# A minibinder against a Kordiimonadales ubiquinol-cytochrome C chaperone family protein

Target sequence: MLKRWLNNRRLQISGYKLYGAVVDRARDPVYYTDHGVEDTVEGRFDMICLHLFILSCRLLAMGDRGQVLQRAAQEAMIADMDRSLREMGVGDLSVGKEVKKMGAAWFGRLAAYDMAVGSDAPLEALTDAIRRNVYREAETPHAAKLAAYVLAAIDALKNVSDEALSDAKLSLPAVGELVKD

Starting binder sequence: MEEIIEAVREIAKKLKATADFDDDDVYFGIVKVDGKYYFAAYMDGKITVTESRRPYYLPEDFGFFDIEL

Predicted structure:
């Protein structure tokens, strides 16, 4: 009982740290300078969601430990949203509803991106999902490049062991490492 | 998909009738229909539905509905 409780606390802490790795990659300037993502609160949220999706694909494949890690990473994102909204001046009475709106946006994207990746034409489907969610339906060559990055990153994370993830020993691959130009 | 959106709309109508539904709030959850999962959200007076490959683990504190049709 105590051993199981301590192990779950370790996984929860690791999930929070894994969210830190998501944020670190999402802050890469290249998305905003070279890939047409707006350098706004919305654009930064878009990149956090995209990278949390990549991580979630790997974590949800781990069984029970991955579920604990994935829930903790989502809790970390929600806490980060709450903190960010409060820092921007959103009042205590409004912040709960605003966090729920961001949560709904995240889960909607998780579902859409996961359907795209699991489809018969993942690159095309994911390009469409990214164009809708990141580029606001705008026609752009950037959406296909990000889709290719996402698929390559998902594949690369297959090589990261369950133990490394449980210990939060992860650095998400950079766009330049996986997608030329 | 239209049938699933109508089903979610009917559930939202029933929730409104129970007087605990706040039009200004956000509700979302997993809807299961014939073994398939859908993420549904009520937000800003609109219902959106996205097909989902799996049931996701939602945070406990979010206001939502969890419905099997």
């Amino acid at each position: 009982m105590l051993k199981r409780w301590l192990n779950n606390r370790r996984l929860q802490i690791s999930g929070y740290k894994l969210y830190g790795a998501v944020v670190d990659r999402a802050r890469d300037p290249v998305y905003y300078t070279d890939h047409g993502v707006e350098d706004t609160v919305e654009g930064r949220f878009d990149m956090i969601c995209l990278h949390l999706f990549i991580l979630s694909c790997r974590l949800l494949a781990m069984g029970d430990r991955g579920q604990v890690l994935q829930r903790a990473a989502q809790e970390a994102m929600i806490a980060d949203m709450d903190r960010s909204l409060r820092e921007m001046g959103v009042g205590d009475l409004s912040v709960g509803k605003e966090v729920k709106k961001m949560g709904a946006a995240w889960f909607g994207r998780l579902a859409a991106y996961d359907m795209a990746v699991g489809s018969d034409a993942p690159l095309e489907a994911l390009t469409d999902a990214i164009r809708r969610n990141v580029y606001r339906e705008a026609e752009t060559p950037h959406a296909a490049k990000l889709a290719a990055y996402v698929l390559a990153a998902i594949d690369a994370l297959k090589n990261v062991s369950d133990e490394a993830l449980s210990d939060a020993k992860l650095s998400l691959p950079a766009v330049g490492e996986l997608v030329k130009d | 998909m239209e049938e699933i959106i109508e089903a979610v709309r009917e559930i939202a109508k029933k929730l409104k009738a129970t007087a605990d539904f706040d039009d200004d709030d956000v509700y979302f959850g997993i809807v299961k229909v014939d073994g398939k999962y859908y993420f549904a959200a009520y937000m800003d007076g609109k219902i959106t539905v996205t097909e989902s490959r799996r049931p996701y683990y939602l945070p406990e504190d979010f206001g939502f509905f969890d419905i099997e049709l």

All structures and changes in binding described here were computed, not measured.

## The sheet and loop around target F107

The first design combined F28→I and F39→Y, on the binder's first and second strands, with the loop replacements L58→F and D61→F. Predicted affinity improved over the starting design, and all four were carried forward as the running best.

Y39 kept the old phenylalanine's packing on target F107 and G108, and its hydroxyl added a hydrogen bond to the backbone of target A104. I28 still lay against target A104 and F107 but no longer reached G103, while F58 met target F107 as the leucine had. D61 had only grazed target K100, whereas F61 packed on target V99 and K100 and made a backbone hydrogen bond to that lysine. A lysine's long hydrocarbon stem can make a good seat for a ring. The new contacts at 39 and 61 were plausible sources of the gain, though no replacement was tested alone.

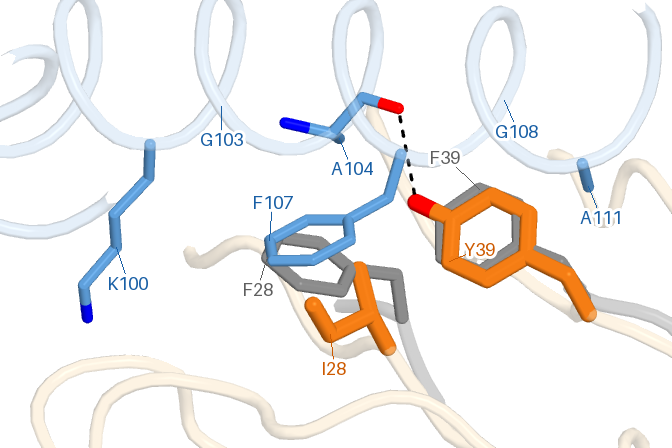
Binder F39→Y and F28→I near target A104, F107 and G108, with old side chains in gray, new ones in orange and target residues in blue. Only one of the repeated predictions is pictured each time, with dashes for its possible hydrogen bonds; a bond that most other predictions lack is treated as absent in the text.

## The flanks at target K97, K101 and M115

The next design carried D44→I, in a loop, and E51→A, on the third strand. This mutant was predicted to bind far less avidly than the running best. D44 had formed salt bridges with target K97 and K101; isoleucine had no charge to offer and only brushed K101. The bridge from binder D25 to target K100 also disappeared. Since A51 still touched target M115, the lost charge pairing seemed the likelier cause.

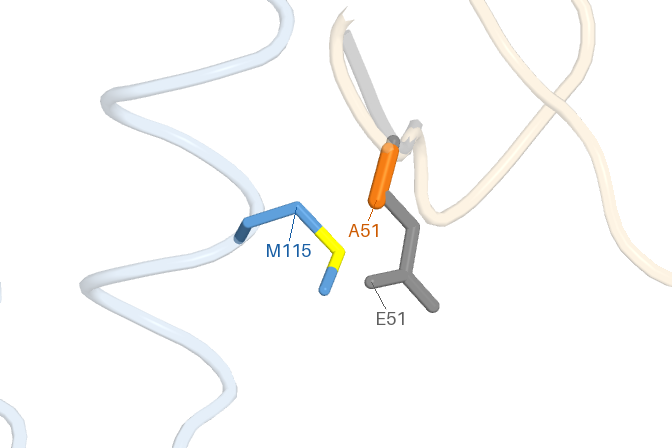
Binder E51→A beside target M115.

Another design paired D44→V with T50→M on the third strand. The bottom line was poorer predicted binding. V44 gave up the salt bridges and made no lasting contact, while M50 lay on target G108 and A111 instead of A112, where the threonine had been. Binder D22 picked up a bridge to target K97, which may have softened the loss. Both hydrophobic replacements at 44 were thus consistent with a preference for an acid there.

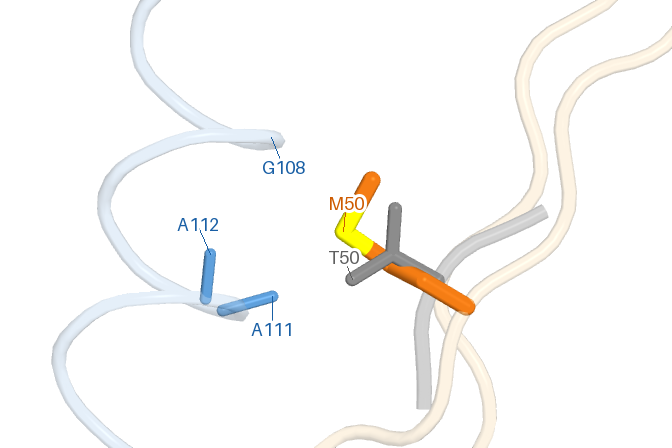
Binder T50→M with target G108, A111 and A112.

With E51→K and F61→H, predicted affinity stayed about level, and the running best was kept. K51 packed on target M115 as the glutamate had, suggesting that this contact cared little about charge. H61 lost the phenylalanine's packing on target V99 and barely reached K100, whose salt bridge passed from binder D25 to D24. The contacts did not clearly explain why thinner packing cost so little.

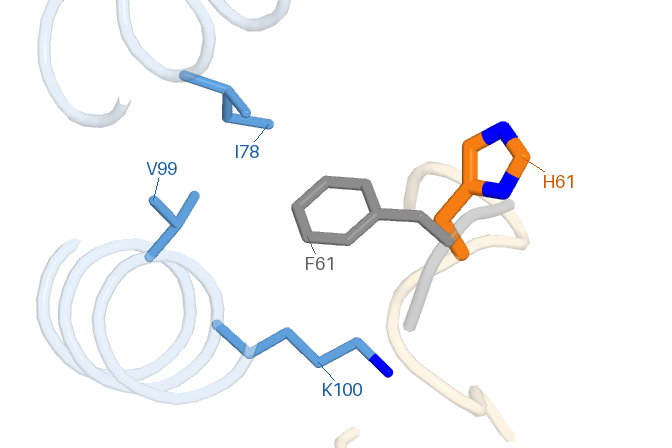
Binder F61→H near target I78, V99 and K100.

E51→K then appeared with the loop replacement R53→H, in a mutant expected to bind less avidly than the running best. K51 again rested on target M115. H53 preserved the arginine's hydrogen bond to the backbone of target D114 but lost the salt bridge to its side chain and the contact with target G118. Histidine is shorter and mostly uncharged, and because K51 had been tolerated in the previous design, suspicion fell on position 53.

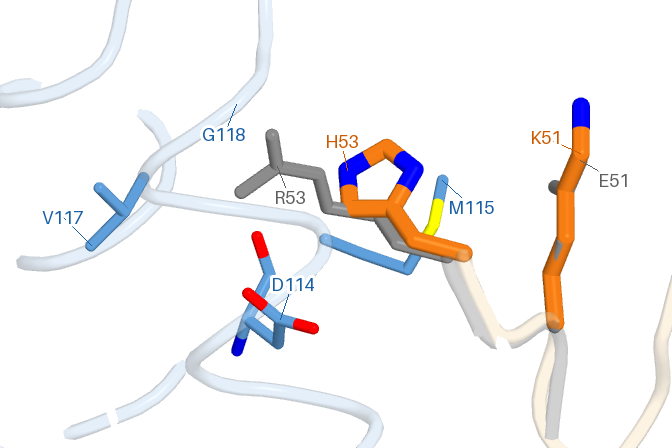
Binder R53→H and E51→K facing target D114, M115 and G118.

The following design made F21→Y in a loop and M43→V on the second strand. The upshot was improved predicted binding, and both replacements joined the running best. Neither residue at 21 held a steady contact with the target, and V43 packed on target K101 just as methionine had. Nearby, binder D24 traded a backbone hydrogen bond to target K97 for packing on K97 and K100, and took over the K100 salt bridge from D25. Valine favors strands and may have steadied the sheet, but the contacts offered no clear explanation.

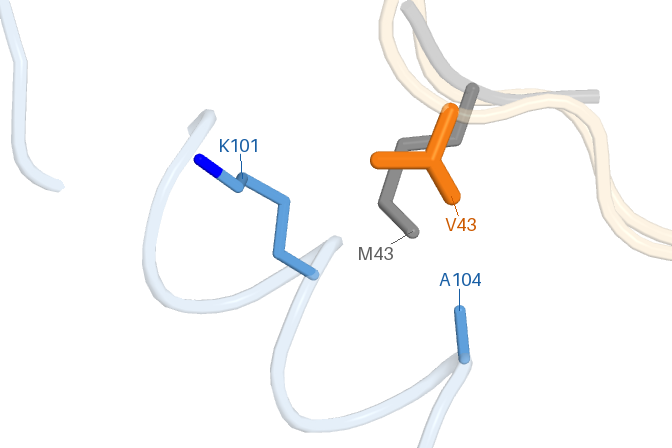
Binder M43→V near target K101 and A104.

## Binder position 39 and the target's A104–A111 stretch

For Y39→F with F61→E, computed affinity diminished versus the running best. F39 stayed on target F107 and G108 but, lacking the hydroxyl, lost the hydrogen bond to A104. In the running best, F61 covered target I78, G96, V99 and K100; E61 merely skimmed I78 and K100. A carboxylate probably suited that largely nonpolar patch poorly despite the neighboring lysine, although either replacement could have contributed.

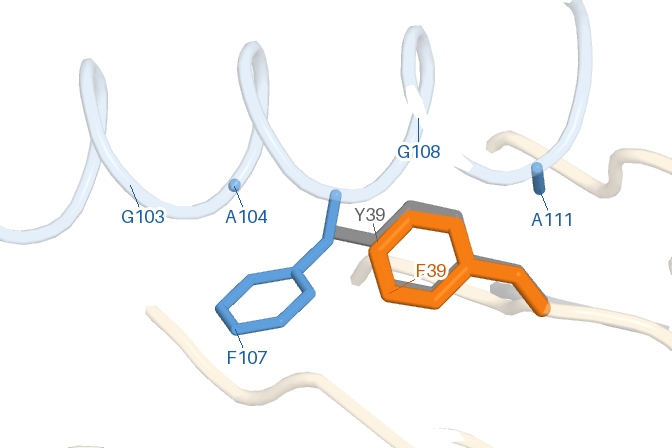
Binder Y39→F over target A104, F107 and G108.

The mutant carrying D24→E and Y39→Q was also predicted to bind less avidly than the running best. E24 kept the salt bridge to target K100 but lost the aspartate's packing on K97 and K100. Q39 touched target F107 and A111 without reproducing the hydrogen bond to A104, and binder Y56 and P59 both came off target F107. A flexible amide seemed a poor substitute for a flat ring here, with the caveat that position 24 had changed too.

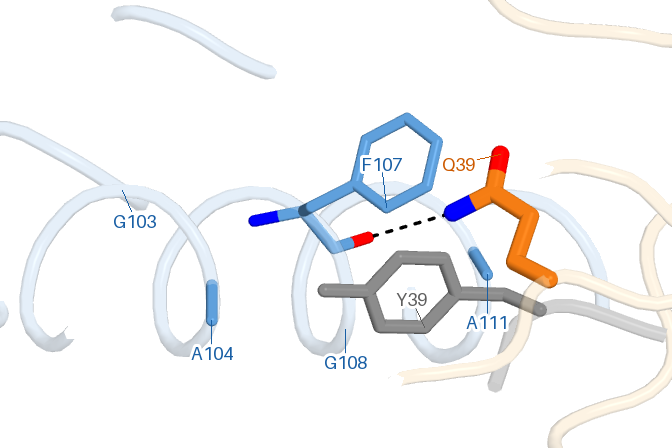
Binder Y39→Q among target A104, F107, G108 and A111.

Y39→F together with F58→L restored two starting residues, and the verdict was poorer predicted binding. The hydrogen bond to target A104 went again, while L58 still packed on target F107. Elsewhere, binder Y56 left target F107, Y57 lost its backbone hydrogen bond to target Q74, and D44 lost its bridge to target K101. The smaller leucine may have supported its loop less well, but its effect could not be separated from that of the missing hydroxyl.

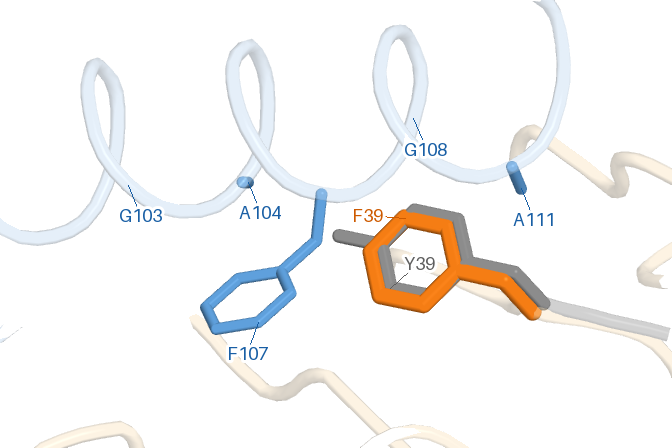
Binder Y39→F against target A104, F107 and G108.

A further design combined Y39→F with I11→K and K16→I in the binder's helix and S52→A in a loop. Predicted affinity was essentially retained, and none of these was carried forward. Positions 11 and 16 had no steady target contact before or after, and A52 grazed target A111 and M115 as serine had. F39 once more kept the ring's packing without the hydrogen bond. Either that bond was worth little, or another replacement made up for it.

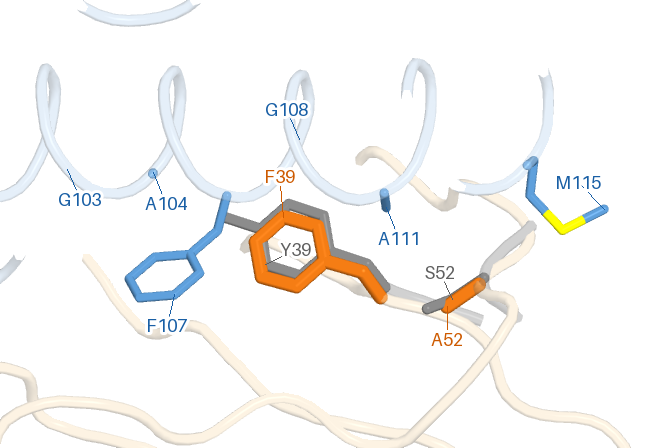
Binder Y39→F and S52→A near target A104, F107, A111 and M115.

S52→A was next paired with A12→V in the helix. This mutant was expected to bind more avidly than the running best, and it took that place with both replacements. Position 12 remained clear of the target, and position 52 still only brushed target A111 and M115. No contact was gained; indeed, binder D44 lost its bridge to target K101 and R53 its packing on target M115. The interface did not account for the improvement, which might have arisen within the binder's own fold.

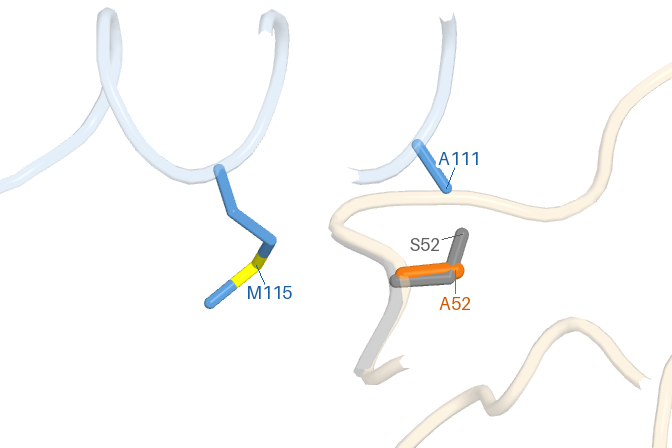
Binder S52→A beside target A111 and M115.

For Y39→V with D44→R, the bottom line was much poorer predicted binding. V39 touched target F107 and A111 but lost the tyrosine's contact with G108 and its hydrogen bond to A104. Where D44 had paired with target K97, R44 brought a positive charge close to both K97 and K101. Repulsion there would fit the earlier results at 44, though the loss of the ring may have added to the damage.

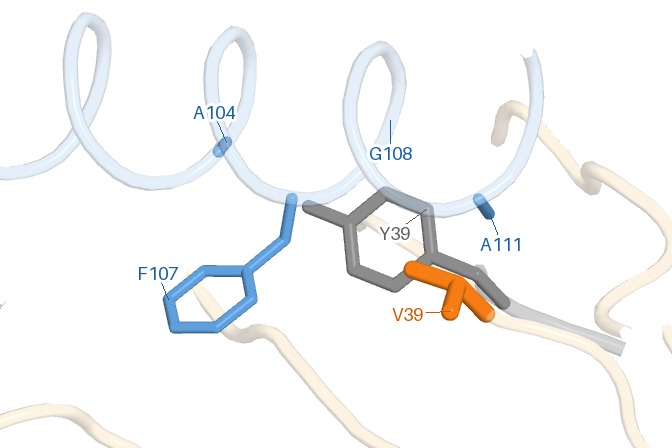
Binder Y39→V with target A104, F107, G108 and A111.

## The loop contacts from target D114 to I78

With A41→I on the second strand and R53→Q, predicted affinity fell far below the running best. A41 had scarcely touched target A104; the bulkier I41 reached target F107, while binder Y56 lost that contact and Y39 lost its hydrogen bond to A104. This suggested crowding. Q53 bonded to the backbone of target D114 but, like histidine before it, gave up the salt bridge and the contact with target G118. Both replacements were credible culprits.

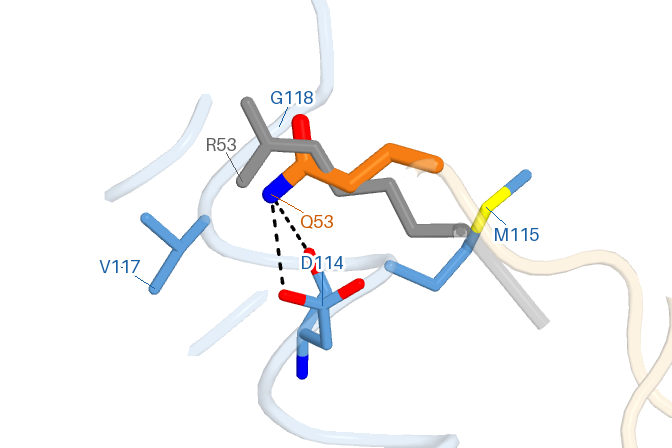
Binder R53→Q near target D114, M115 and G118.

The mutant with V26→D on the first strand and F62→V in the loop was predicted to bind much less avidly than the running best. D26 packed on target K100 as valine had, without forming a salt bridge. F62 had spanned target I78, K100, G103 and F107, whereas V62 reached only K100, and binder P59 also slipped off target I78. Valine was probably too small for this hydrophobic site, and aspartate, a poor strand former, may have compounded the loss.

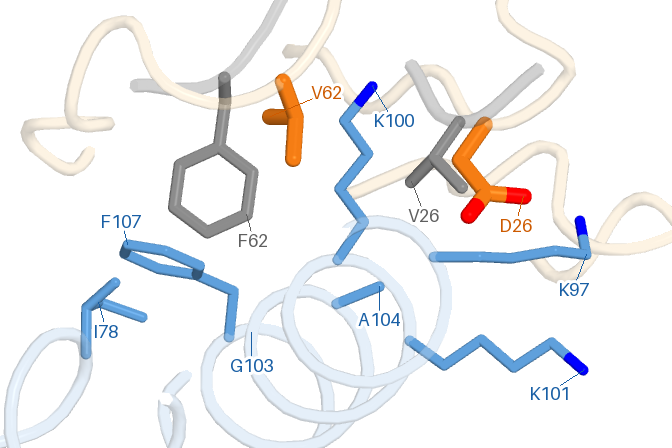
Binder F62→V and V26→D around target I78, K100, G103 and F107.

The design with F58→Y and F61→Q came out with poorer predicted binding. Y58 packed on target F107 like its predecessor, but binder Y56 and F62 lost their contacts with it. Q61 made a backbone hydrogen bond to target K100 and surrendered the ring's packing on I78, G96, V99 and K100. Histidine had been tolerated at 61, whereas glutamate and glutamine appeared in weaker designs, hinting at a preference for a ring, although each came with a second replacement.

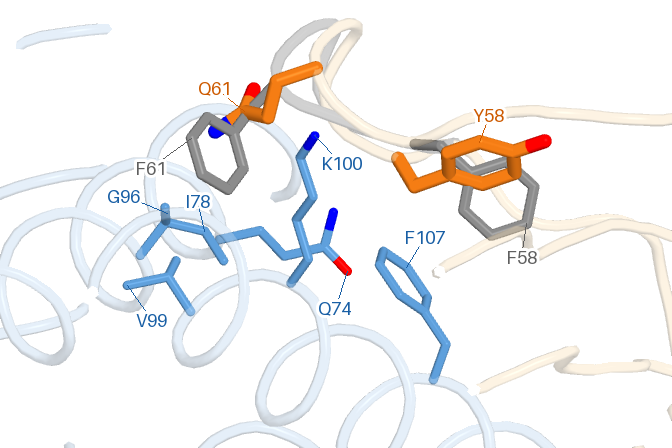
Binder F61→Q and F58→Y near target I78, V99, K100 and F107.

## The whole interface

The best design overall carried A12→V, F21→Y, F28→I, F39→Y, M43→V, S52→A, L58→F and D61→F. It was predicted to bind far better than the starting design, with a confidently modelled interface.

Final binder sequence: MEEIIEAVREIVKKLKATADYDDDDVYIGIVKVDGKYYYAAYVDGKITVTEARRPYYFPEFFGFFDIEL

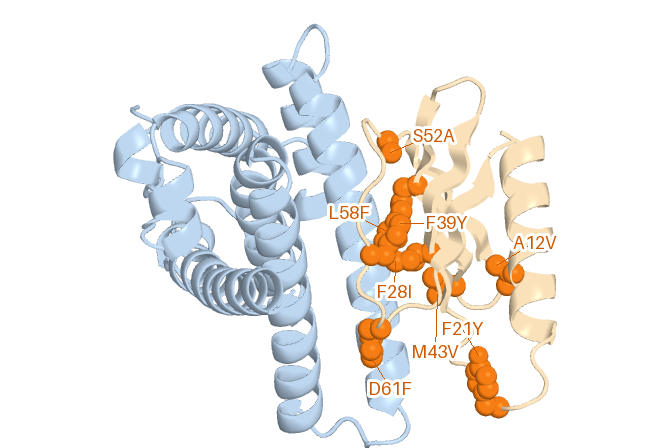
The final complex, with the target in pale blue, the binder in pale orange and the side chains that differ from the start as orange spheres.

The predictions favored a hydrophobic core around target F107, built from binder I28, Y39, Y56, F58, P59 and F62, with F61 extending it over target I78 and V99. They favored aromatic rings at 39, 61 and 62, with tyrosine at 39 able to bond to the backbone of target A104, and a small residue at 41. At the edges, they favored acids at binder 24 and 44, facing target K100 and K97, and arginine at 53, facing target D114. Binder R54 and Y56 also engaged D114, and Y57 bonded to target Q67 and Q74, but these were never varied. Position 51 appeared to accept either charge.

With the caution that replacements always came in groups, the predictions argued against hydrophobic or positive residues at 44, shorter neutral ones at 53, extra bulk at 41, and small or flexible polar side chains in place of the core's rings.